Student: A glutamate stands out as the one acidic residue in a site otherwise rich in serines, glutamines, lysines and hydrophobic side chains. It belongs to our target, a DUF1795 domain-containing protein from Snodgrassella.

The target sequence is: MHYNTNDTQFEIPSTNLQDSTLNILKFKDLGTSLVMSRSQLAEEETLESSLDSQLKRLEDSVKGLKFEQKNKISFGKNKDIEAFELSNQFIKGTEKVYQYQLVCVIPGTRTLFAMNYVKNTEFGKKELAHWQLIKQSFEFK

The starting design, a 69-residue minibinder, is: SEEDSESDRELRREIRRLRRQIRRAKRRGDQALARSLIREFLFQYSVALAQAGESVRREFQDLIIYANQ

Predicted complex (target, then binder):
Amino acid sequence: MHYNTNDTQFEIPSTNLQDSTLNILKFKDLGTSLVMSRSQLAEEETLESSLDSQLKRLEDSVKGLKFEQKNKISFGKNKDIEAFELSNQFIKGTEKVYQYQLVCVIPGTRTLFAMNYVKNTEFGKKELAHWQLIKQSFEFK
Amino acid sequence: SEEDSESDRELRREIRRLRRQIRRAKRRGDQALARSLIREFLFQYSVALAQAGESVRREFQDLIIYANQ
């Protein structure tokens, strides 16, 4: 299998790869970060049931949680990727957390893919525009 | 160093708490719970992980590997 990162490429001789990569991108000028993750859905899990369970545990685990209701959307370059998107804020210790979150399934797989666009202060117009452009240009290879 | 920050010390404690939860799940054969616990942690701690030192992030990456074994 040909494998690419932003700065490397190589061949992997295996045909049964589970990619559990965690990507962390920092945008210093905006004070934001993008965290991307992959995990396998259990046989009985759906994208929505997994997200609902996680939101319930989040409500039980943090203080000052405020969130918009999750929205089912289509995103990406061709607007063909079904996803759930939400925004939330909460307090962890003394730190405020603000997140835009998006979860979807990698097409043809049972891999949950998540993007968390995060900062410690409220999002402004620049940060929202940056997040929207990331979503609008997105595609799976 | 970022490894010595209060935020990194707190995050390391939470990663170690998560490891104990995952170990209990794995002993019960509950791999779905083990993966779900990783997902929950990422929902709560993405900003802290993005700010964390390499040692703390590496500890979390090792835990992802453990959860998937």
């Amino acid at each position: 299998m040909h494998y690419n990162t932003n700065d490397t490429q190589f061949e992997i001789p295996s045909t049964n790869l589970q990619d559990s990569t965690l990507n962390i991108l920092k945008f210093k000028d905006l004070g934001t970060s993008l965290v991307m993750s992959r995990s396998q859905l259990a046989e009985e899990e759906t994208l929505e049931s997994s997200l609902d369970s996680q939101l319930k545990r989040l409500e039980d685990s943090v203080k000052g949680l405020k969130f918009e209701q999750k929205n089912k959307i289509s995103f990406g370059k061709n607007k063909d990727i079904e996803a759930f998107e939400l925004s939330n804020q909460f307090i962890k210790g003394t730190e405020k957390v603000y997140q835009y979150q998006l979860v979807c399934v990698i097409p043809g797989t049972r891999t949950l893919f998540a993007m968390n666009y995060v900062k410690n202060t409220e999002f402004g117009k620049k940060e929202l525009a940056h997040w929207q452009l990331i979503k609008q240009s997105f595609e799976f290879k | 160093s970022e490894e010595d920050s209060e935020s990194d010390r707190e995050l390391r404690r939470e990663i170690r708490r998560l490891r104990r939860q995952i170990r209990r799940a794995k002993r019960r054969g509950d791999q779905a719970l083990a993966r779900s616990l990783i997902r929950e942690f990422l929902f709560q701690y993405s900003v802290a992980l993005a700010q964390a030192g390499e040692s703390v992030r590496r500890e979390f990456q090792d835990l992802i590997i453990y959860a998937n074994q």

Tutor: The binder meets that site with its second and third helices. Every structure and binding outcome we discuss is a computational prediction, not a measurement.

Student: In what direction, if any, would F43N in the binder move binding?

Tutor: Sharply downward, by prediction. F43, on helix 2, rests against target Q54 and Q101, and its backbone hydrogen-bonds to target Q99. With the small, polar asparagine, the binder cannot be placed reliably. The ring's packing may be what is missed, but there are no new contacts to judge by.

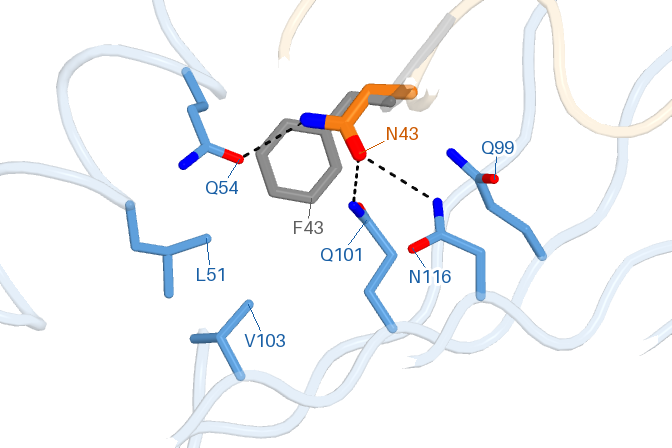
F43N near target Q54, Q99 and Q101, with the old side chain gray, the new one orange and target residues blue. Each close-up shows one of several predicted models, with close polar atoms joined by dashes; the text counts only contacts that most of the models share.

Student: How does F43Q alter the way the binder recognises the target?

Tutor: Predicted recognition worsens. Glutamine keeps the backbone bond to target Q99 and lies against Q54 and L58, but no longer against Q101. Binder Y45 and N68 also lose hydrogen bonds to target K92 and Q18, respectively. A flexible amide seems only a partial substitute for the ring.

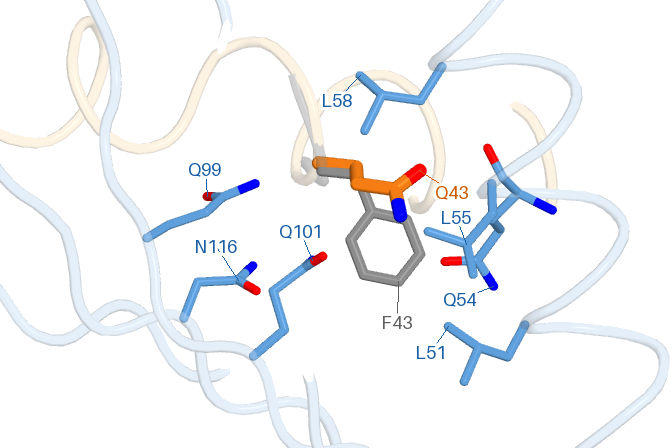
F43Q among target Q54, L58, Q99 and Q101.

Student: How would binding shift if the binder took on F60Q?

Tutor: It is predicted to weaken greatly. F60, on helix 3, sits against target L22, and the mutant has no dependable bound arrangement. A leucine offers an amide nothing to hydrogen-bond with, so I infer that this spot prefers a hydrophobic partner.

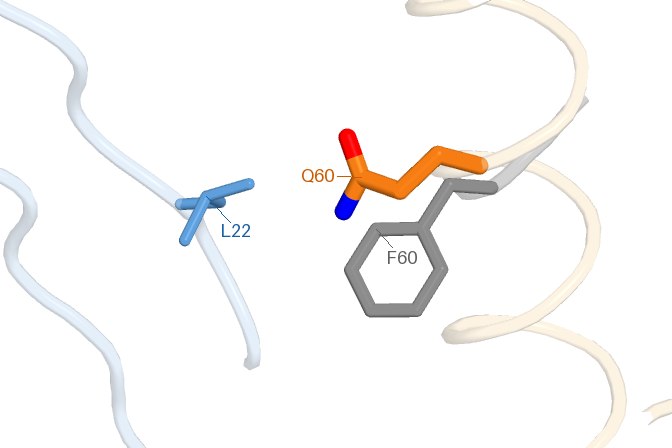
F60Q beside target L22.

Student: Would you class R39E as affinity-enhancing, affinity-reducing or neutral?

Tutor: Affinity-reducing, as modelled. Binder R39, on helix 2, forms a salt bridge with that glutamate, target E45. It also hydrogen-bonds to target S39, S50 and the Q40 backbone. Of these bonds, glutamate keeps only the one to S39, adding a backbone bond to target Q54. Binder R35 takes over target E45 and S50, perhaps softening the charge reversal, but binder F43 loses its packing against target Q54 and Q101.

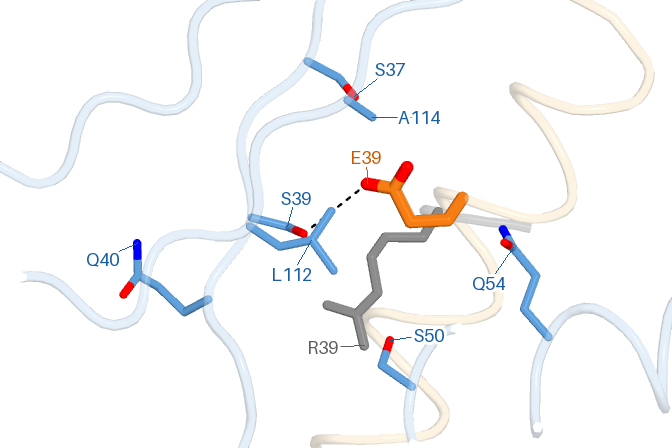
R39E with target S39, Q40, S50 and Q54.

Student: What would you expect from E40S?

Tutor: Expect much stronger binding; this mutant replaces the starting design as the incumbent. E40, on helix 2, makes a salt bridge with target R57. Serine still lies against that arginine and hydrogen-bonds to it, while bonding to target Q54 through both side chain and backbone. Binder S36 adds a backbone bond to target R57, and binder I64 meets target S20. A short hydroxyl group may let the helix settle more snugly, outweighing the lost charge pair.

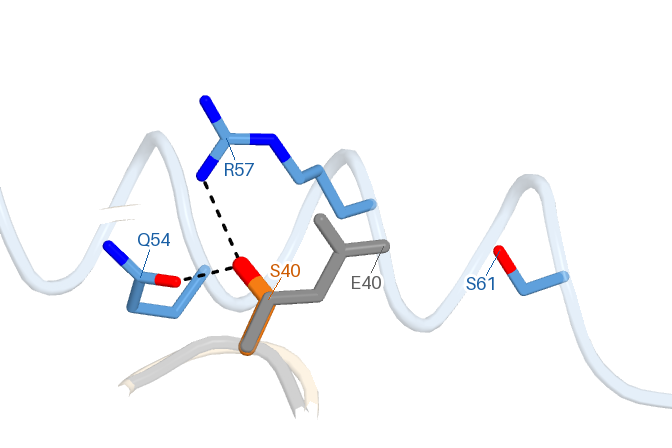
E40S with target Q54, R57 and S61.

Student: With S40 in place, does mutating the binder's own arginine, R57Q, give tighter binding than the incumbent's?

Tutor: No, predicted binding is about as tight, so the arginine stays. On helix 3, it leans on target I24 and lies near the similarly charged target K26. Glutamine keeps the I24 contact and removes the charge, which suggests that any repulsion there costs little.

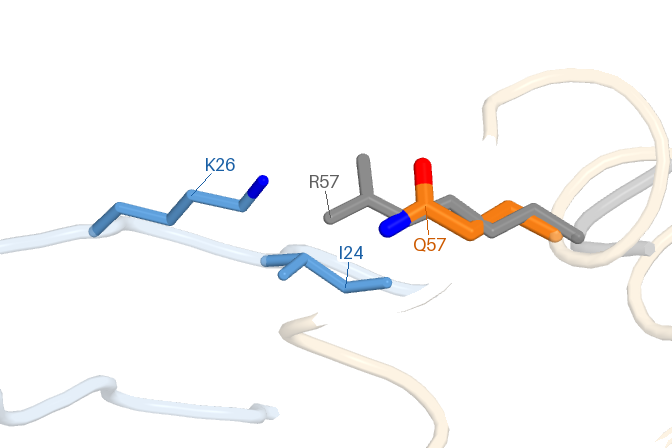
Binder R57Q beside target I24 and K26.

Student: Which way would F43N move binding now that the binder carries S40?

Tutor: Far downward, in the prediction. In this incumbent the ring touches target L51 and L55 as well as Q54 and Q101. Asparagine hydrogen-bonds to target Q99 and Q101 but gives up that packing, and binder S46 loses its bond to target N116. New polar bonds apparently cannot pay for vacating a partly hydrophobic pocket.

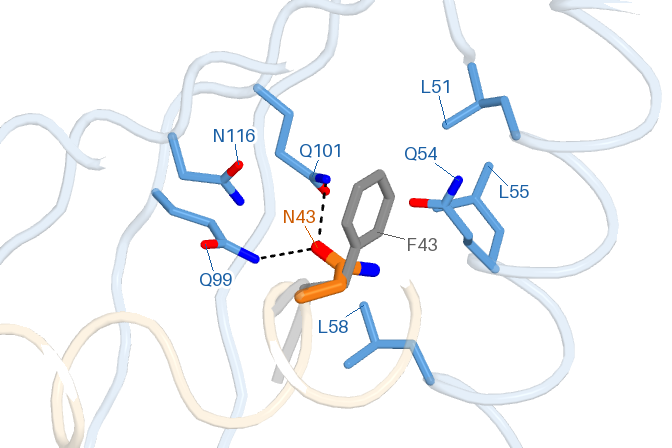
F43N among target L51, L55, Q99 and Q101.

Student: What does N68L do to recognition?

Tutor: Computed recognition becomes much worse. N68, near the end of helix 3, hydrogen-bonds to target S20. Leucine's side chain cannot, and only grazes the serine. Binder R57 and I64 also lose contact with target I24 and S20, respectively, although binder L42 gains target L22. The hydrogen bond may help hold this helix in position.

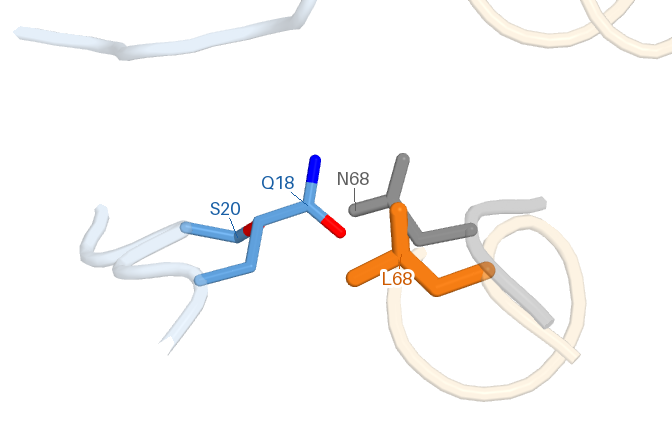
N68L near target Q18 and S20.

Student: How would binding shift with V47L?

Tutor: It is predicted to strengthen, and the incumbent now carries both E40S and V47L. Valine, on helix 2, nestles against target V97, V118 and K119. Leucine keeps those neighbours and also reaches target N120, though binder Q51 loses its hydrogen bond to that residue. The longer hydrophobic side chain probably fills this patch better.

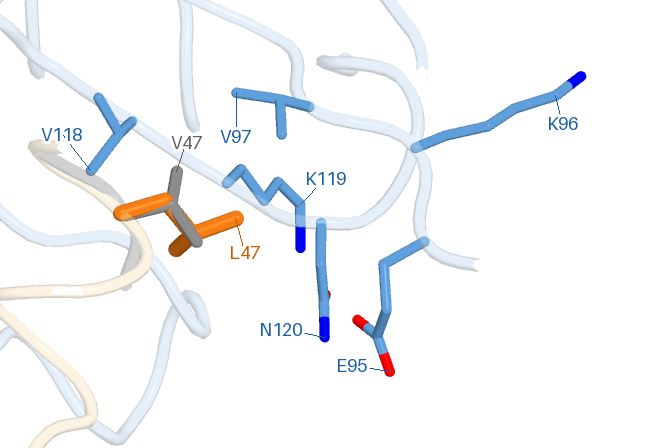
V47L against target V97, V118, K119 and N120.

Student: How would you classify F43N on this new incumbent?

Tutor: As reducing predicted affinity. The ring's pocket now includes target V103 too. Asparagine again trades the packing for hydrogen bonds to target Q99 and Q101, while binder Q44 loses target V62 and binder S46 loses its bond to target N116. The gain at position 47 does not seem to make the ring dispensable.

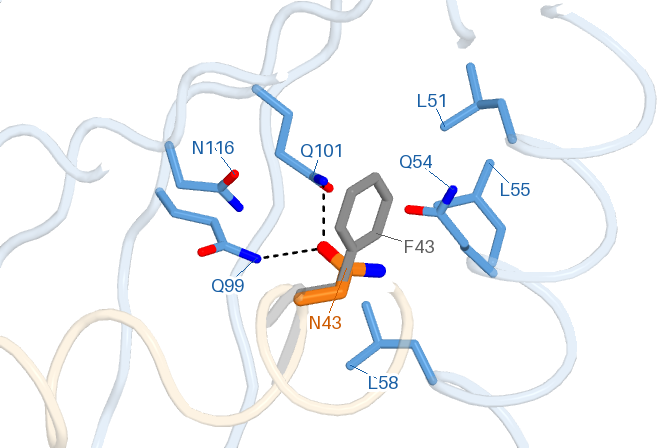
F43N with target L51, Q99, Q101 and N116.

Student: What should I expect from R39A?

Tutor: Expect much weaker binding. Alanine still touches target Q54, as the incumbent's arginine does, but the salt bridge to target E45 and the hydrogen bonds to S39, S50 and Q40 all disappear. Alanine suits a helix well, so the lost polar network is the likelier cause.

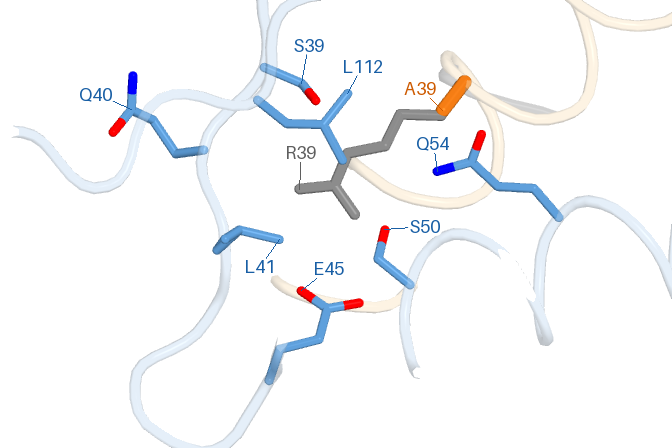
R39A with target S39, Q40, E45, S50 and Q54.

Student: Does the R39F mutant bind more tightly than the incumbent?

Tutor: No, far less tightly, as computed. Phenylalanine spreads across target S37, R38, S39, Q54, V103, L112 and A114, yet makes none of arginine's polar bonds. Broad contact seems a poor exchange here, possibly because the ring covers polar groups without giving them partners.

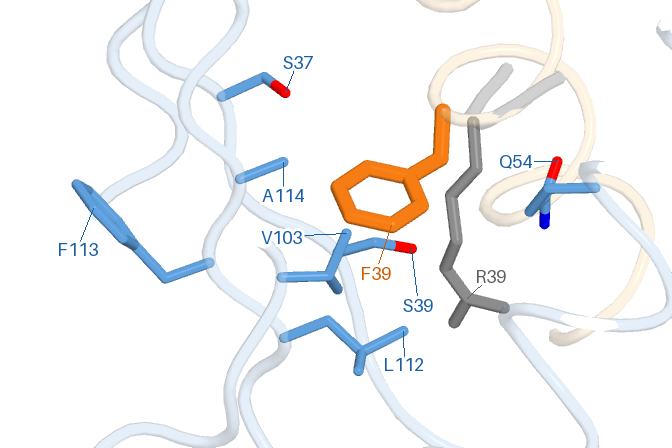
R39F among target S37, S39, Q54, V103, L112 and A114.

Student: In which direction would R39I take binding?

Tutor: Steeply downward, the prediction says. Isoleucine preserves arginine's packing against target S39 and Q54, but neither its hydrogen bonds nor its salt bridge. That points again to the charged tip of arginine, although isoleucine's branching close to the backbone may also suit the helix less.

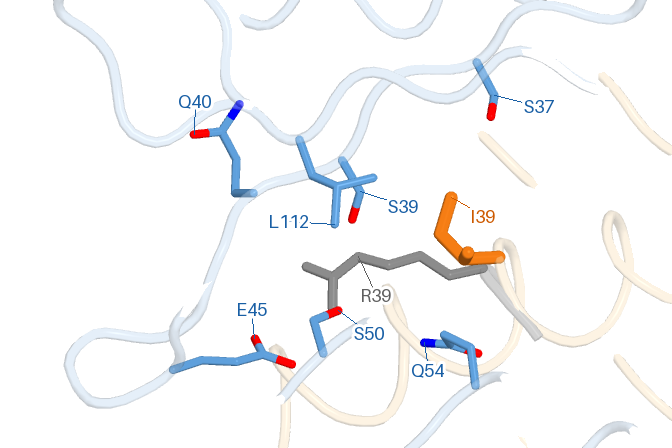
R39I with target S39, E45, S50 and Q54.

Student: How does R39G change recognition?

Tutor: Modelled recognition worsens greatly. With no side chain, glycine hardly reaches target Q54 and loses the whole polar network; it may loosen the helix too. New contacts from binder F43 to target L58 and binder N68 to target Q18 evidently do not compensate.

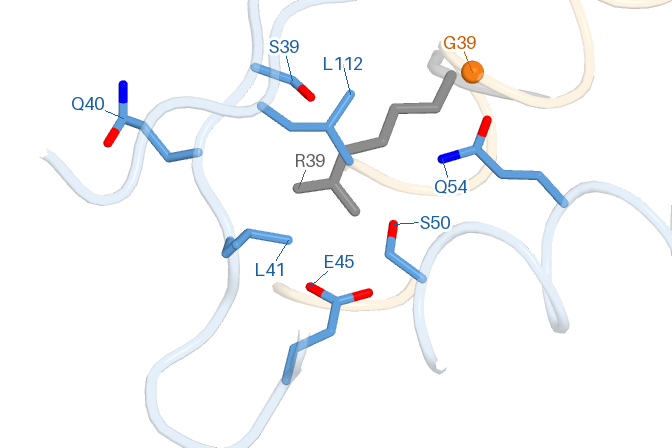
R39G with target S39, Q40, E45, S50 and Q54.

Student: How would binding shift if the present incumbent took on F43Q?

Tutor: It would be expected to weaken. Glutamine lies against target Q54, L58 and Q101, hydrogen-bonds to Q101 and keeps the backbone bond to Q99. It misses target L51, L55 and V103, however, all of which the ring touches. It appears to satisfy the pocket's polar part while leaving much of the hydrophobic part bare.

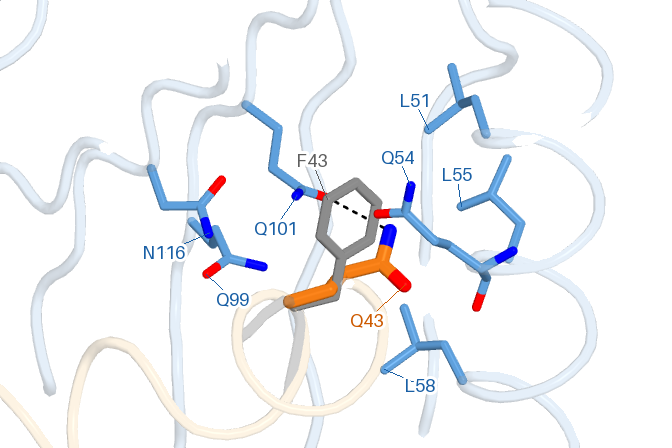
F43Q among target L51, Q54, L55, L58 and Q101.

Student: Is A50L affinity-enhancing, affinity-reducing or neutral?

Tutor: Strongly affinity-reducing, by prediction. A50, on helix 2, only brushes target I24, K26, S33 and V35, and with leucine no trustworthy complex emerges. The larger side chain may simply not fit: light contact need not mean there is room to spare.

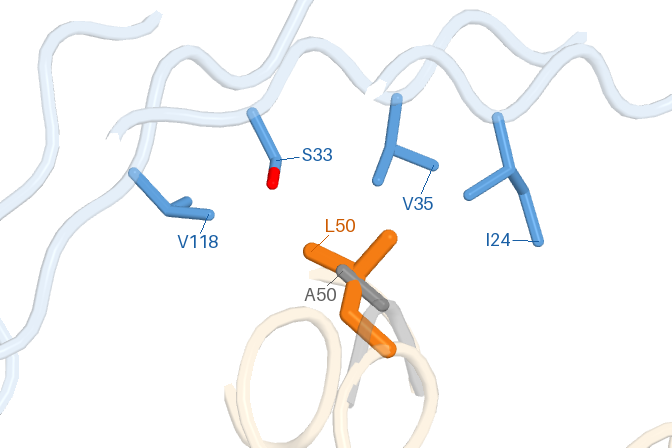
A50L near target I24, S33, V35 and V118.

Student: What would you expect of Q51E?

Tutor: Expect roughly unchanged binding, so the incumbent stands. Binder Q51, on helix 2, by now makes only glancing contact with target N120. Glutamate puts a negative charge near target E95, and binder Q44 loses target V62. Both look unfavourable, so the contacts do not fully explain the tolerance.

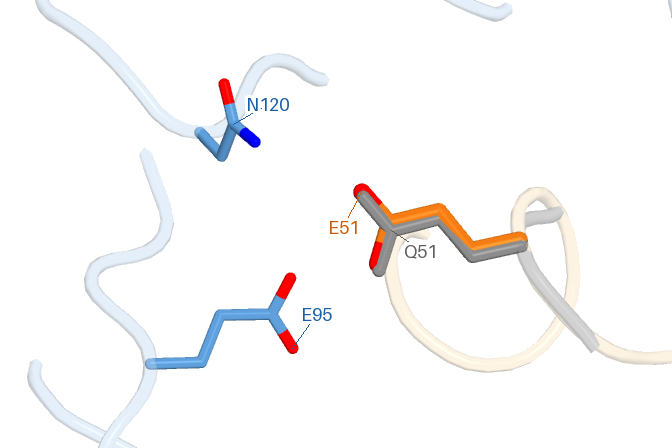
Q51E near target E95 and N120.

Student: Which design is best overall?

Tutor: The one carrying E40S and V47L, which is predicted to bind far better than the start, with a confidently modelled interface.

Its sequence is: SEEDSESDRELRREIRRLRRQIRRAKRRGDQALARSLIRSFLFQYSLALAQAGESVRREFQDLIIYANQ

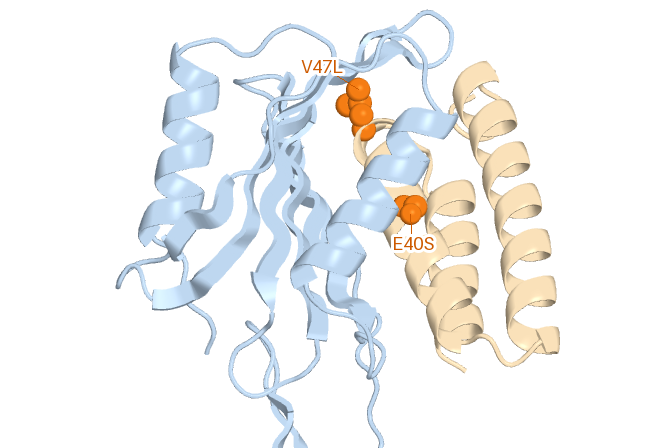
The final complex, with the target pale blue, the binder pale orange and the side chains changed by E40S and V47L as orange spheres.

Student: So what does this target want from a binder?

Tutor: The predictions favor an interface built on helix 2, with arginine at 39 to join target E45, S39, S50 and the Q40 backbone, and phenylalanine at 43 to fill the pocket around target L51, L55 and V103. Beside those anchors, they prefer a small, hydrogen-bonding serine at 40, facing target R57, and leucine over valine at 47, against target V97 and V118. On helix 3, they favor a hydrophobic ring at 60 over target L22 and asparagine at 68 bonding to target S20. Binder positions 51 and 57 each tolerate the one charge change tried.

They argue against amides at binder positions 43 and 60, acidic, hydrophobic or tiny residues at 39, and leucine in place of either the small A50 or the polar N68.